Fitting a nanobody to a helical surface of a Nitrososphaera LisH domain-containing protein

The chemical problem at this site is that greasy and charged side chains sit side by side. The target, a LisH domain-containing protein from Nitrososphaera (possibly just one domain of it), presents helices on which valine, leucine and tyrosine mingle with acidic residues and arginines. A binder has to cover the nonpolar parts without stripping water from charges that it cannot pair.

Target sequence: MEQDELIGGSSLRAGLSRSRDVLGDEVMQVIFRYLERSGFRFSSDTKYPVSRVSMAIRDVLGDYGTDIIMKNLIHEVDNT

Starting nanobody sequence: QVQLVESGGALVQPGGSLRLSCAASGFTVSSANMRWYRQAPGKEREWVAGIYWIGGLTSYEDSVEGRFTISRDDARNTVYLQMNSLKPEDTAVYYCTKSKSPYLPPGGGEYWGQGTQVTVSS

Here is the predicted structure of the unmutated complex.
Amino acid sequence: MEQDELIGGSSLRAGLSRSRDVLGDEVMQVIFRYLERSGFRFSSDTKYPVSRVSMAIRDVLGDYGTDIIMKNLIHEVDNT
Amino acid sequence: QVQLVESGGALVQPGGSLRLSCAASGFTVSSANMRWYRQAPGKEREWVAGIYWIGGLTSYEDSVEGRFTISRDDARNTVYLQMNSLKPEDTAVYYCTKSKSPYLPPGGGEYWGQGTQVTVSS
């Protein structure tokens, strides 16, 4: 998958939320709040490069955790 | 080398307030992921609140959000838990922790303090 593909803000929320059972409520709170502070909005009228999302998530989860999450996000990428 | 010393636990009446302190040495609290856990008699330890190096973000378990506030004082290298509107179900030993990893989730283990007893009773 190209790193410059786009994901919508609502799809980003949905994809992240599917990882809740793996990550737990604490980590989910931190990820969502960090992304918001980093300029991400989770509305249907926003789109972001997948590479930008990956970089922000890596700040929180490191390389291994990011690889797990991005597999869930790839199912949400850019058919909308 | 990492040390965490909790203090401030006491016996208080329902509705009261306490501030717990966690004095840290061997690392800088602003560069770490720090948490409070608690353990009531006969129960598993449960996460209460966290303060994280990234962005100074905070997070709370649902039953304490709005009543408890985690904070830190970088000059004193200390983490605090301000507990307001205390209830009997808040009775527990409270532990301060430092994550061994700068990343979440806290899968690499944690350093634990000795704990401080909070008792909320008439």
């Amino acid at each position: 998958m190209e790193q410059d593909e786009l994901i919508g803000g609502s799809s980003l929320r949905a994809g992240l939320s599917r990882s809740r059972d793996v990550l737990g409520d604490e980590v989910m709170q931190v990820i969502f709040r960090y992304l918001e502070r980093s300029g991400f909005r989770f509305s249907s009228d926003t789109k972001y490069p997948v590479s930008r999302v990956s970089m922000a998530i890596r700040d929180v989860l490191g390389d291994y955790g990011t690889d797990i999450i991005m597999k869930n996000l790839i199912h949400e990428v850019d058919n909308t | 080398q990492v040390q965490l010393v909790e203090s401030g636990g006491a016996l208080v009446q329902p509705g009261g307030s306490l501030r717990l302190s966690c004095a840290a040495s061997g690392f800088t609290v602003s560069s770490a992921n720090m948490r409070w856990y608690r353990q009531a008699p006969g129960k598993e330890r449960e996460w209460v609140a966290g303060i994280y190096w990234i962005g100074g973000l905070t997070s709370y378990e649902d039953s304490v959000e709005g009543r408890f506030t985690i904070s830190r004082d970088d000059a004193r290298n200390t983490v605090y838990l301000q507990m307001n509107s205390l209830k009997p179900e808040d009775t527990a030993v409270y532990y301060c922790t430092k994550s061994k990893s700068p990343y979440l989730p806290p899968g690499g283990g944690e350093y634990w303090g000795q704990g401080t007893q909070v008792t909320v009773s008439s």

Every structure and binding outcome here comes from computational prediction, and none has been measured. Numbering runs sequentially along each chain and follows no antibody scheme.

In the starting model, the binder's Arg35, Trp47 and Tyr52 gather around target Glu26. CDR2 and the adjoining framework lie along the target helix from Gln29 to Arg37, while CDR3 covers target Val27, Val30 and the stretch from Val60 to Gly62. Each variant is made from, and compared with, the best design so far, which I call the incumbent.

1. Tyr52Ala and Ser59Arg both alter CDR2. Tyr52 hydrogen-bonds to target Glu26 and lies against it and Val30, while Ser59 rests on target Gln29. All told, this variant is predicted to bind far more weakly, so the starting design stays. The model finds no reliable placement for it, leaving no new contacts to read. Losing the tyrosine and crowding position 59 are both plausible causes, and this pair cannot separate them.

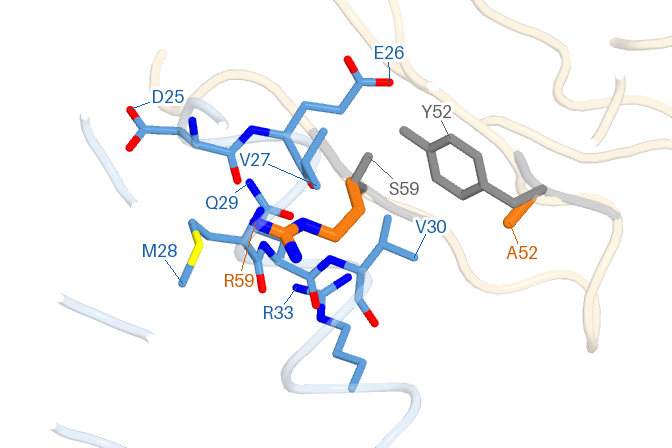
Tyr52Ala and Ser59Arg are overlaid on the earlier pose near target Glu26, Gln29 and Val30, with old side chains gray, new ones orange and target residues blue. Throughout, dashed lines are the polar contacts of just the one model drawn; the discussion ignores those that don't recur across predictions.

2. Pro105Leu replaces a CDR3 proline that only grazes target Leu23, Val27 and Leu61. The variant is predicted to engage the target more strongly than the incumbent does, and takes its place. Leu105 itself just brushes target Leu61 and Gly65, but the binder's Pro106 now settles against target Leu23. Removing the proline ring may let the loop sit more comfortably, though the contacts give only a partial explanation.

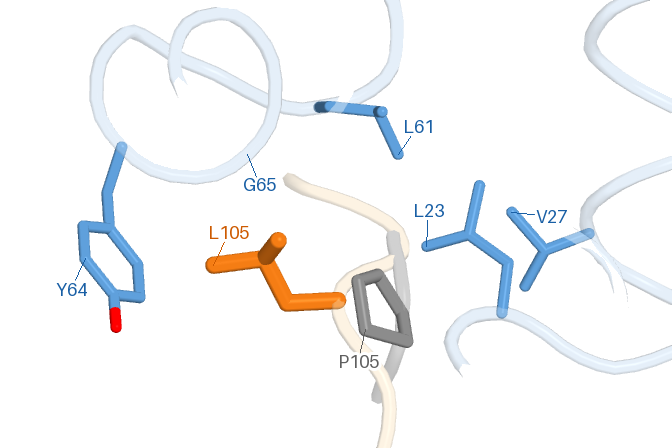
Pro105Leu is shown with target Leu23, Val27, Leu61, Tyr64 and Gly65.

3. Gly55Asp puts an acid where a CDR2 glycine hydrogen-bonds through its backbone to target Arg37. Benchmarked against the incumbent, it ranks far lower for predicted binding. No salt bridge forms, and Asp55 hardly reaches the arginine. The pose shifts, separating binder Ile54 from target Asp59, and binder Ser59 and Tyr60 from target Gln29. Probably the carboxylate is poorly accommodated here, since a nearby opposite charge helps only when the geometry lets them pair.

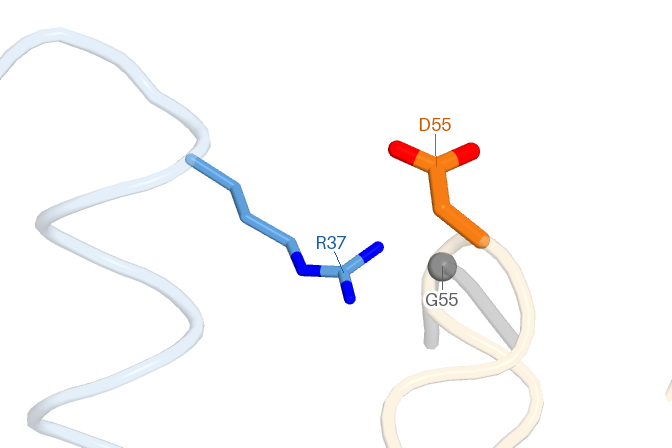
Gly55Asp is shown beside target Arg37.

4. Leu104Gln and Leu105Trp change neighbours in CDR3. Leu104 nestles among target Val27, Val30 and Val60 and shares a backbone hydrogen bond with Val60, whereas Leu105 skims target Leu61 and Gly65. The pair is predicted to be affinity-reducing and is dropped. Gln104 keeps the backbone bond but loses Val30, while Trp105 spreads over target Val22, Leu23, Tyr64, Gly65 and Ile68. A polar amide among valines may be the cost, but either way the broader contact does not yield a better design.

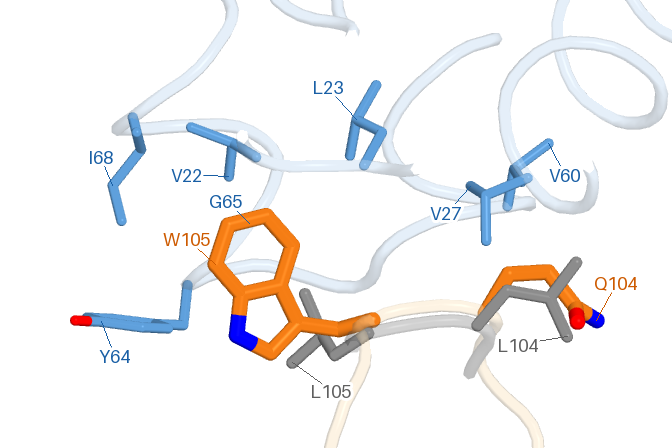
Leu104Gln and Leu105Trp are shown with target Val22, Leu23, Val27, Val60, Tyr64 and Ile68.

5. Thr58Ser, Tyr103Leu and Leu105Trp come together. In CDR2, the Thr58 backbone hydrogen-bonds to target Arg33. In CDR3, Tyr103 covers target Val60, Leu61 and Gly62, and Leu105 lightly meets Leu61 and Gly65. All told, the variant is expected to bind far more weakly. Ser58 loses the hydrogen bond and Leu103 loses Val60. Trp105 makes the same broad contacts as before, but binder Leu104 leaves target Val27 and binder Pro106 leaves target Leu23. These scattered losses may add up, and no single replacement can be blamed.

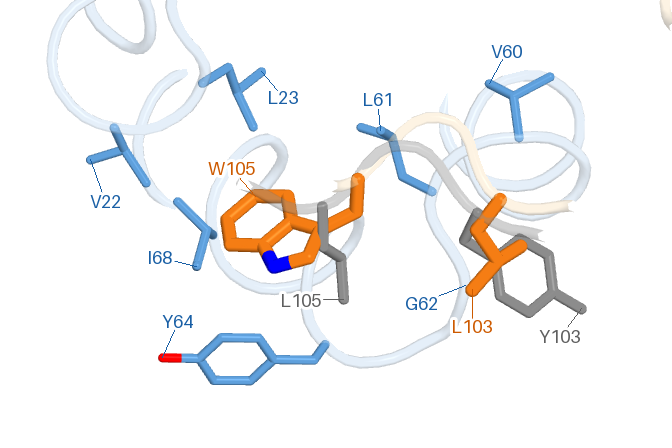
Tyr103Leu and Leu105Trp are shown with target Leu23, Val60, Leu61, Gly62 and Tyr64.

6. Leu105Pro and Pro106Phe restore the original proline and put an aromatic ring after it. Leu105 has only glancing contact with target Leu61 and Gly65, and Pro106 leans on target Leu23. In the prediction, this variant engages the target far less strongly than the incumbent does. No dependable pose emerges. Undoing the earlier gain probably contributes, and phenylalanine may further disturb the loop's shape.

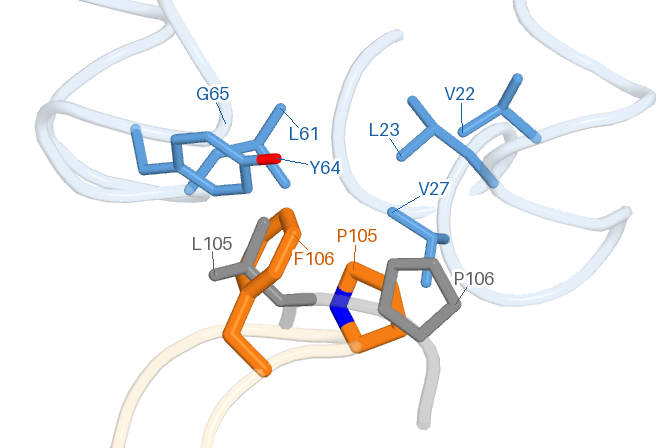
Leu105Pro and Pro106Phe are overlaid on the earlier pose near target Val22, Leu23, Leu61 and Tyr64.

7. Trp53Arg and Ser59Ala return to CDR2, where Trp53 scarcely meets target Asp59 and binder Ser59 sits against target Gln29. Benchmarked against the incumbent, the variant ranks higher for computed binding, and both replacements are carried forward. Arg53 hydrogen-bonds to the backbone of target Asp59, and Ala59 keeps the Gln29 contact. Elsewhere, binder Leu105 gains target Tyr64, binder Pro106 loses target Leu23, and binder Asp62 comes near the like charge of target Asp25. The benefit could come from shedding a little-used indole, from the new bond or from alanine's compact fit.

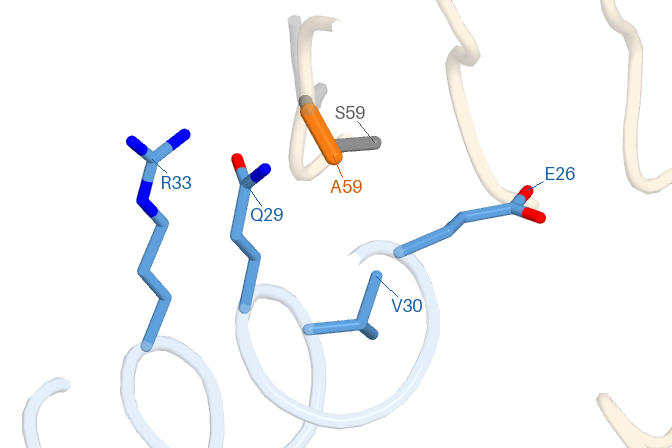
Ser59Ala is shown with target Glu26, Gln29, Val30 and Arg33.

8. Ile54Thr and Leu104Lys make two hydrophobic positions more polar. Ile54 in CDR2 touches target Tyr34, Asp59 and Val60, and Leu104 occupies the target's valine patch with its backbone bonded to Val60. The predicted effect is a large loss of affinity. Thr54 retains only Tyr34, Lys104 abandons the valines for a salt bridge with target Glu26, and binder Arg53 loses its hydrogen bond. The lysine likely turns away to avoid burying its charge, and the ion pair does not appear to repay the lost packing.

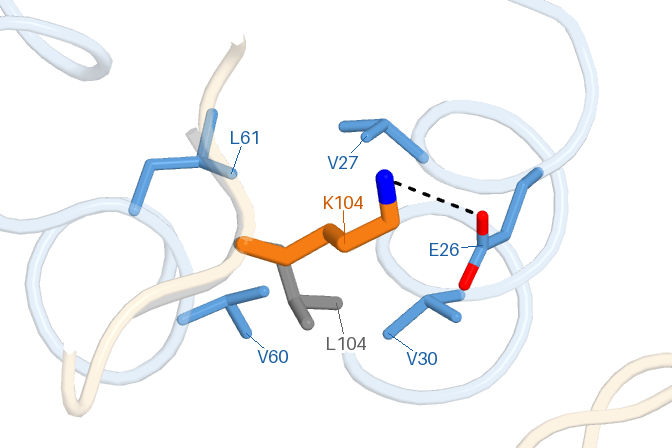
Leu104Lys is shown with target Glu26, Val27, Val30, Val60 and Leu61.

9. Ala59Ser and Tyr103His replace the alanine against target Gln29 and the tyrosine over target Val60, Leu61 and Gly62. All told, the modelled variant binds more weakly. Ser59 still meets Gln29, but His103 no longer reaches Val60. Binder Pro106 regains target Leu23 and binder Asp62 moves away from target Asp25, without rescuing the result. The smaller, more polar ring may cover this surface less well, although the return to serine could also matter.

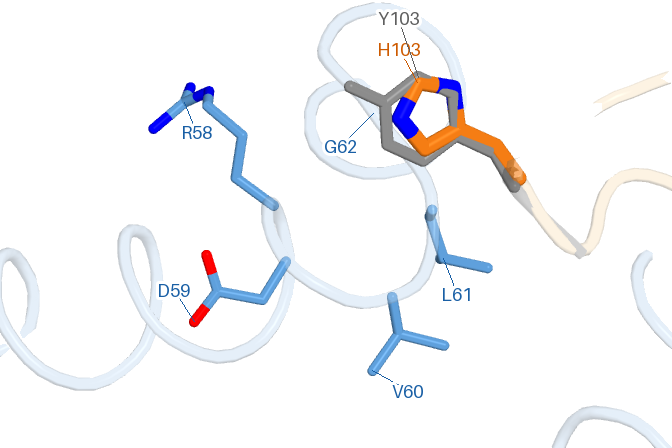
Tyr103His is shown with the target stretch from Arg58 to Gly62.

10. Ala59Asp and Tyr103Phe change the same positions, adding a charge beside target Gln29 and removing the hydroxyl from the ring over target Val60 to Gly62. This variant is computed to engage the target far less strongly than the incumbent does. It has no trustworthy pose, so contacts cannot explain the result. I suspect the aspartate, which would sit near the target's acidic Asp25 and Glu26, but the phenylalanine is not tested alone.

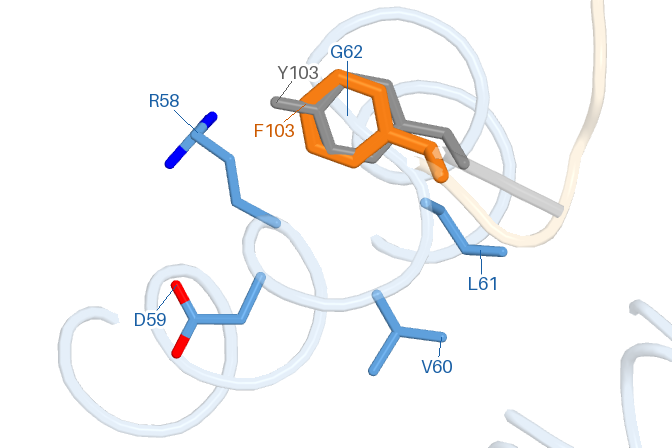
Tyr103Phe is shown with target Asp59, Val60, Leu61 and Gly62.

11. Ile54Val, Gly55Leu and Leu57Val redistribute bulk across CDR2. Ile54 contacts target Tyr34, Asp59 and Val60, the Gly55 backbone bonds to target Arg37, and Leu57 lies along target Arg33, Tyr34 and Arg37. Set against the incumbent, the variant ranks higher for predicted binding, and all three replacements are kept. Val54 holds the same partners, Leu55 preserves the backbone bond while packing against Tyr34 and Arg37, and Val57 adds target Val30. The trio probably fits the helix more closely, since a tyrosine ring and an arginine's hydrocarbon stem both suit nonpolar neighbours. The credit belongs to the set.

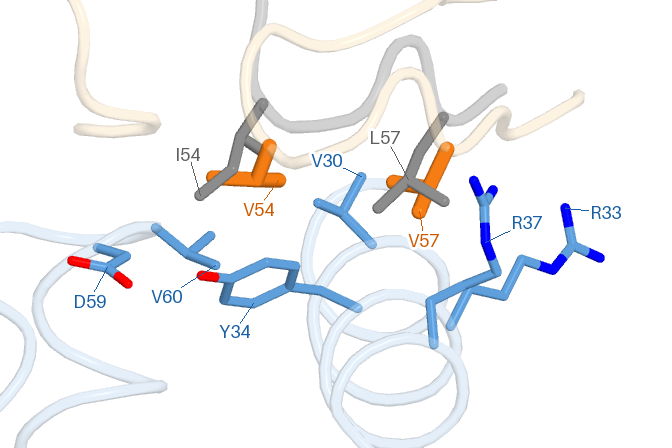
Ile54Val and Leu57Val are shown with target Val30, Arg33, Tyr34, Arg37, Asp59 and Val60.

12. Tyr52Arg, Leu55Asn and Leu105Ala span CDR2 and CDR3. Tyr52 bonds to target Glu26 and touches Val30, Leu55 rests on target Tyr34 and Arg37, and Leu105 brushes target Leu61 and Gly65. The prediction marks this combination as sharply affinity-reducing. The binder cannot be placed with confidence, so any reason is a guess. Arginine might seem a natural partner for Glu26, but every replacement here gives up nonpolar surface.

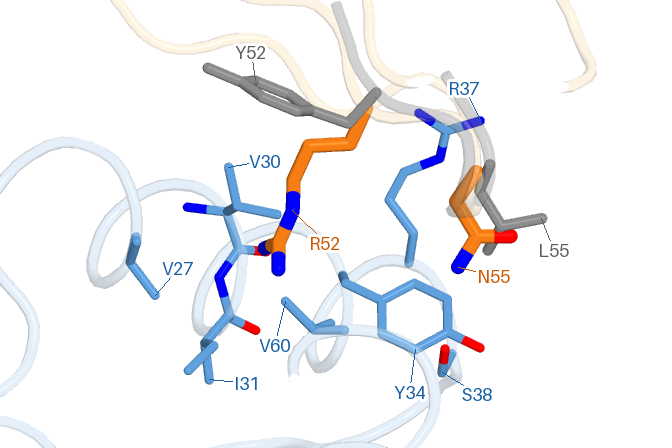
Tyr52Arg and Leu55Asn are overlaid on the earlier pose near target Val30, Tyr34, Arg37 and Val60.

13. Val54Thr and Leu104Met roughly preserve side-chain size. Val54 touches target Tyr34, Asp59 and Val60, and Leu104 sits on target Val27, Val30 and Val60. All told, the variant is predicted to bind about as well as the incumbent, which stays. Both new residues keep those partners, and Met104 retains the backbone bond to Val60 while also reaching target Glu26. Methionine appears greasy enough for the patch. The tolerance of threonine points to lysine as the main trouble in variant 8, though the surrounding CDR2 has since changed.

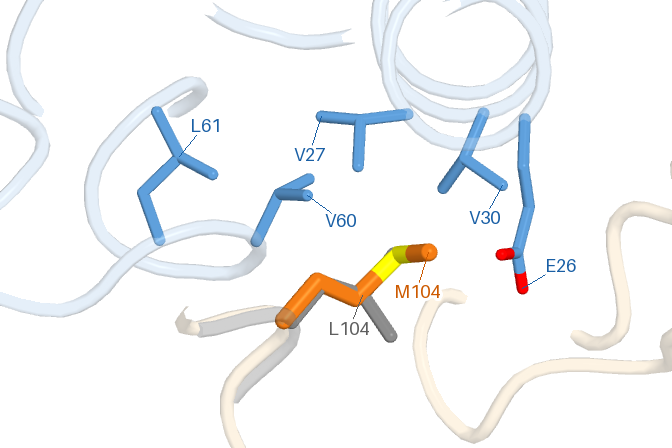
Leu104Met is shown with target Glu26, Val27, Val30, Val60 and Leu61.

14. Tyr52Val, on its own, removes the phenol that hydrogen-bonds to target Glu26 and lies against it and Val30. The variant is expected to engage the target far less strongly than the incumbent does. Val52 keeps only Val30, and the losses spread: binder Val54, Leu55 and Tyr103 stop packing against target Val60, Arg37 and Asp59, respectively. Tyrosine therefore seems both to secure Glu26 and to brace the surrounding interface, which fits the poor predictions for the variants carrying alanine or arginine here.

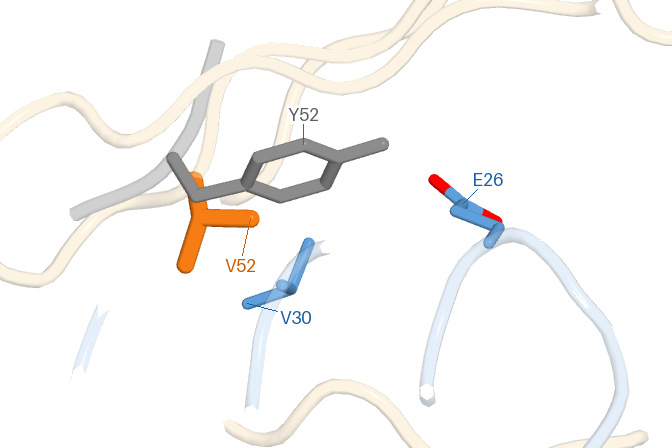
Tyr52Val is shown with target Glu26 and Val30.

15. Arg35Lys exchanges the CDR1 residue that lies against target Glu26 and forms a salt bridge with it. Benchmarked against the incumbent, it ranks about equally for modelled binding and is not adopted. Lys35 reproduces both the packing and the salt bridge, suggesting that a positive charge within reach serves here without arginine's particular shape.

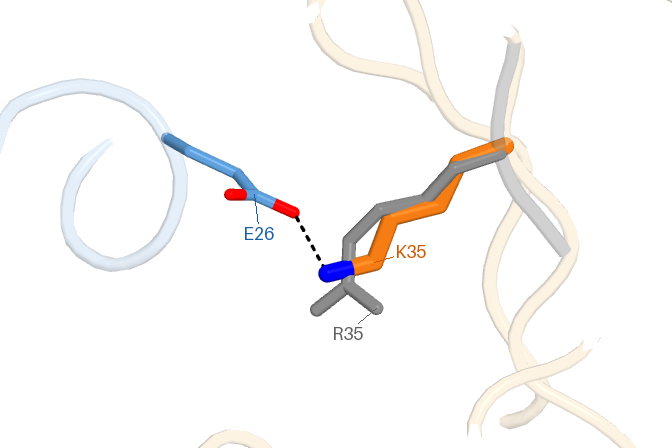
Arg35Lys is shown beside target Glu26.

16. Ala59Arg puts a long, charged side chain where a methyl group meets target Gln29. The replacement is predicted to reduce affinity. Arg59 touches target Gln29 and Val30, binder Trp47 gains a hydrogen bond to target Glu26, and binder Asp62 moves clear of target Asp25. However, the backbone bonds from binder Thr58 to target Arg33 and from binder Tyr60 to target Gln29 disappear. The extra bulk probably pries this strand away from the helix.

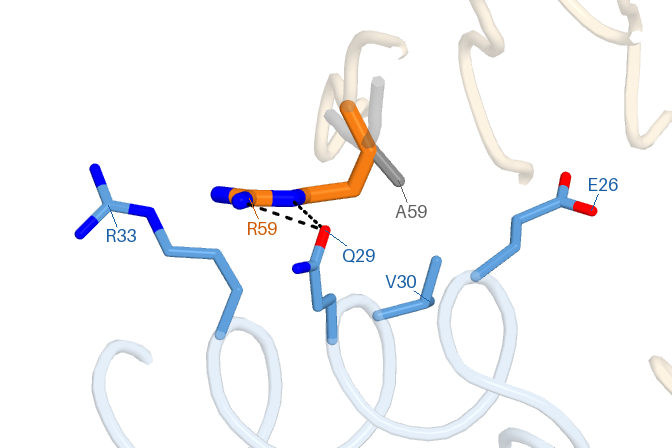
Ala59Arg is shown with target Glu26, Gln29, Val30 and Arg33.

17. Arg53Asn shortens and neutralizes the CDR2 side chain that bonds to the backbone of target Asp59. All told, predicted binding is essentially unchanged, and the incumbent remains. Asn53 makes no lasting contact with the target, so the arginine's bond seems to be worth little. The gain in variant 7 may thus owe more to removing tryptophan or introducing Ala59.

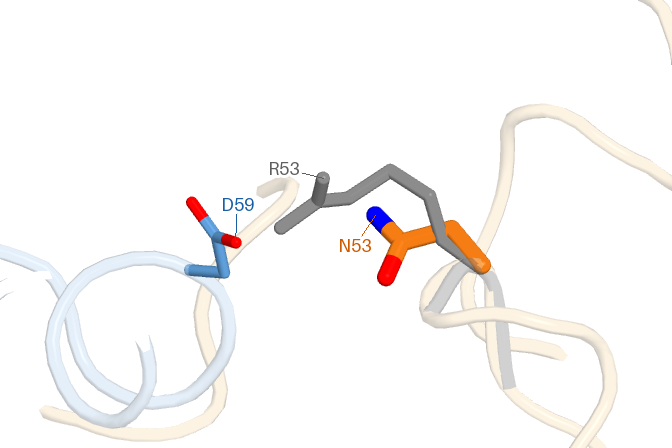
Arg53Asn is shown beside target Asp59.

18. Arg53Thr and Leu105Lys replace the arginine bonded to target Asp59 and the leucine that skims target Leu61 and Gly65. As modelled, the variant engages the target far less strongly than the incumbent does. Neither new residue finds a steady partner, and CDR2 rearranges. Binder Val54 loses target Tyr34, Asp59 and Val60, binder Leu55 takes over Asp59 and Val60, and the backbone of binder Gly56 bonds to target Arg37. Since asparagine is tolerated at 53, the lost arginine bond is an unlikely explanation. Branched threonine may distort the loop, or lysine may be unwelcome beside a nonpolar surface.

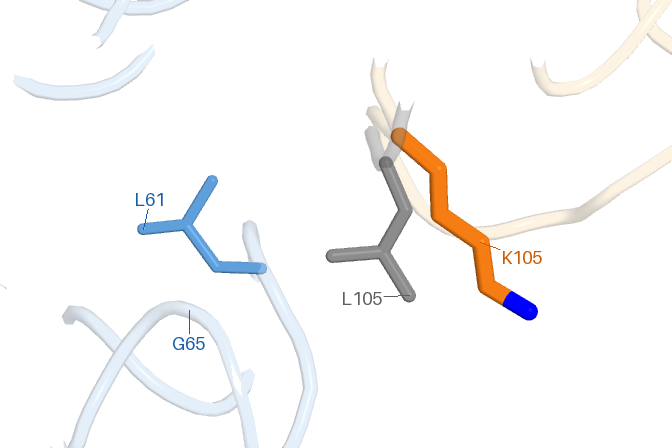
Leu105Lys is shown with target Leu61 and Gly65.

The best design overall is variant 11, which is predicted to bind far better than the start and has a confidently modelled interface. It carries Trp53Arg, Ile54Val, Gly55Leu, Leu57Val, Ser59Ala and Pro105Leu.

Final sequence: QVQLVESGGALVQPGGSLRLSCAASGFTVSSANMRWYRQAPGKEREWVAGIYRVLGVTAYEDSVEGRFTISRDDARNTVYLQMNSLKPEDTAVYYCTKSKSPYLLPGGGEYWGQGTQVTVSS

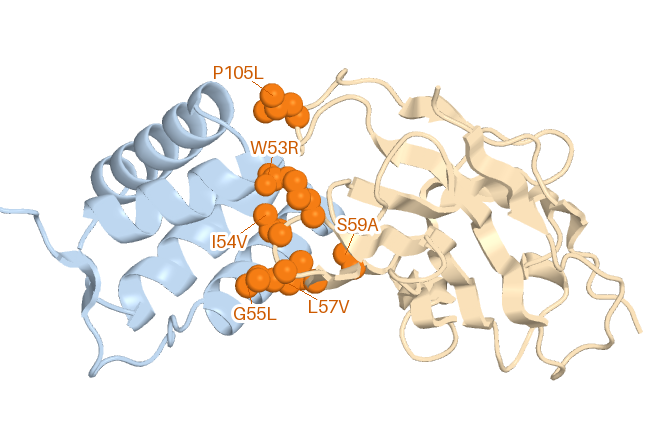
The whole final complex is shown with the target pale blue, the binder pale orange and the side chains that differ from the start as orange spheres.

What this target wants, as far as the predictions go, is nonpolar cover for its valines and Tyr34, together with well-placed partners for its Glu26. They favor tyrosine at binder position 52, backed by either arginine or lysine at 35. In CDR3 they favor leucine or methionine at 104 and leucine over proline at 105. Tyrosine is the safest choice at 103, although its alternatives are only tested alongside other replacements. In CDR2 they favor the combination of Val54, Leu55 and Val57, with threonine apparently tolerated at 54. Position 53 accepts arginine or asparagine, and a small residue such as alanine at 59 leaves the neighbouring backbone free to bond to target Gln29 and Arg33.

The predictions argue against removing the binder's Tyr52, placing aspartate at 55 or crowding 59 with arginine. With less certainty, because the evidence comes from combined replacements, they also disfavor polar or charged side chains at 104, an acid at 59, and tryptophan or lysine at 105. An added salt bridge or a wider footprint is not expected to help when it costs the central packing or the backbone hydrogen bonds.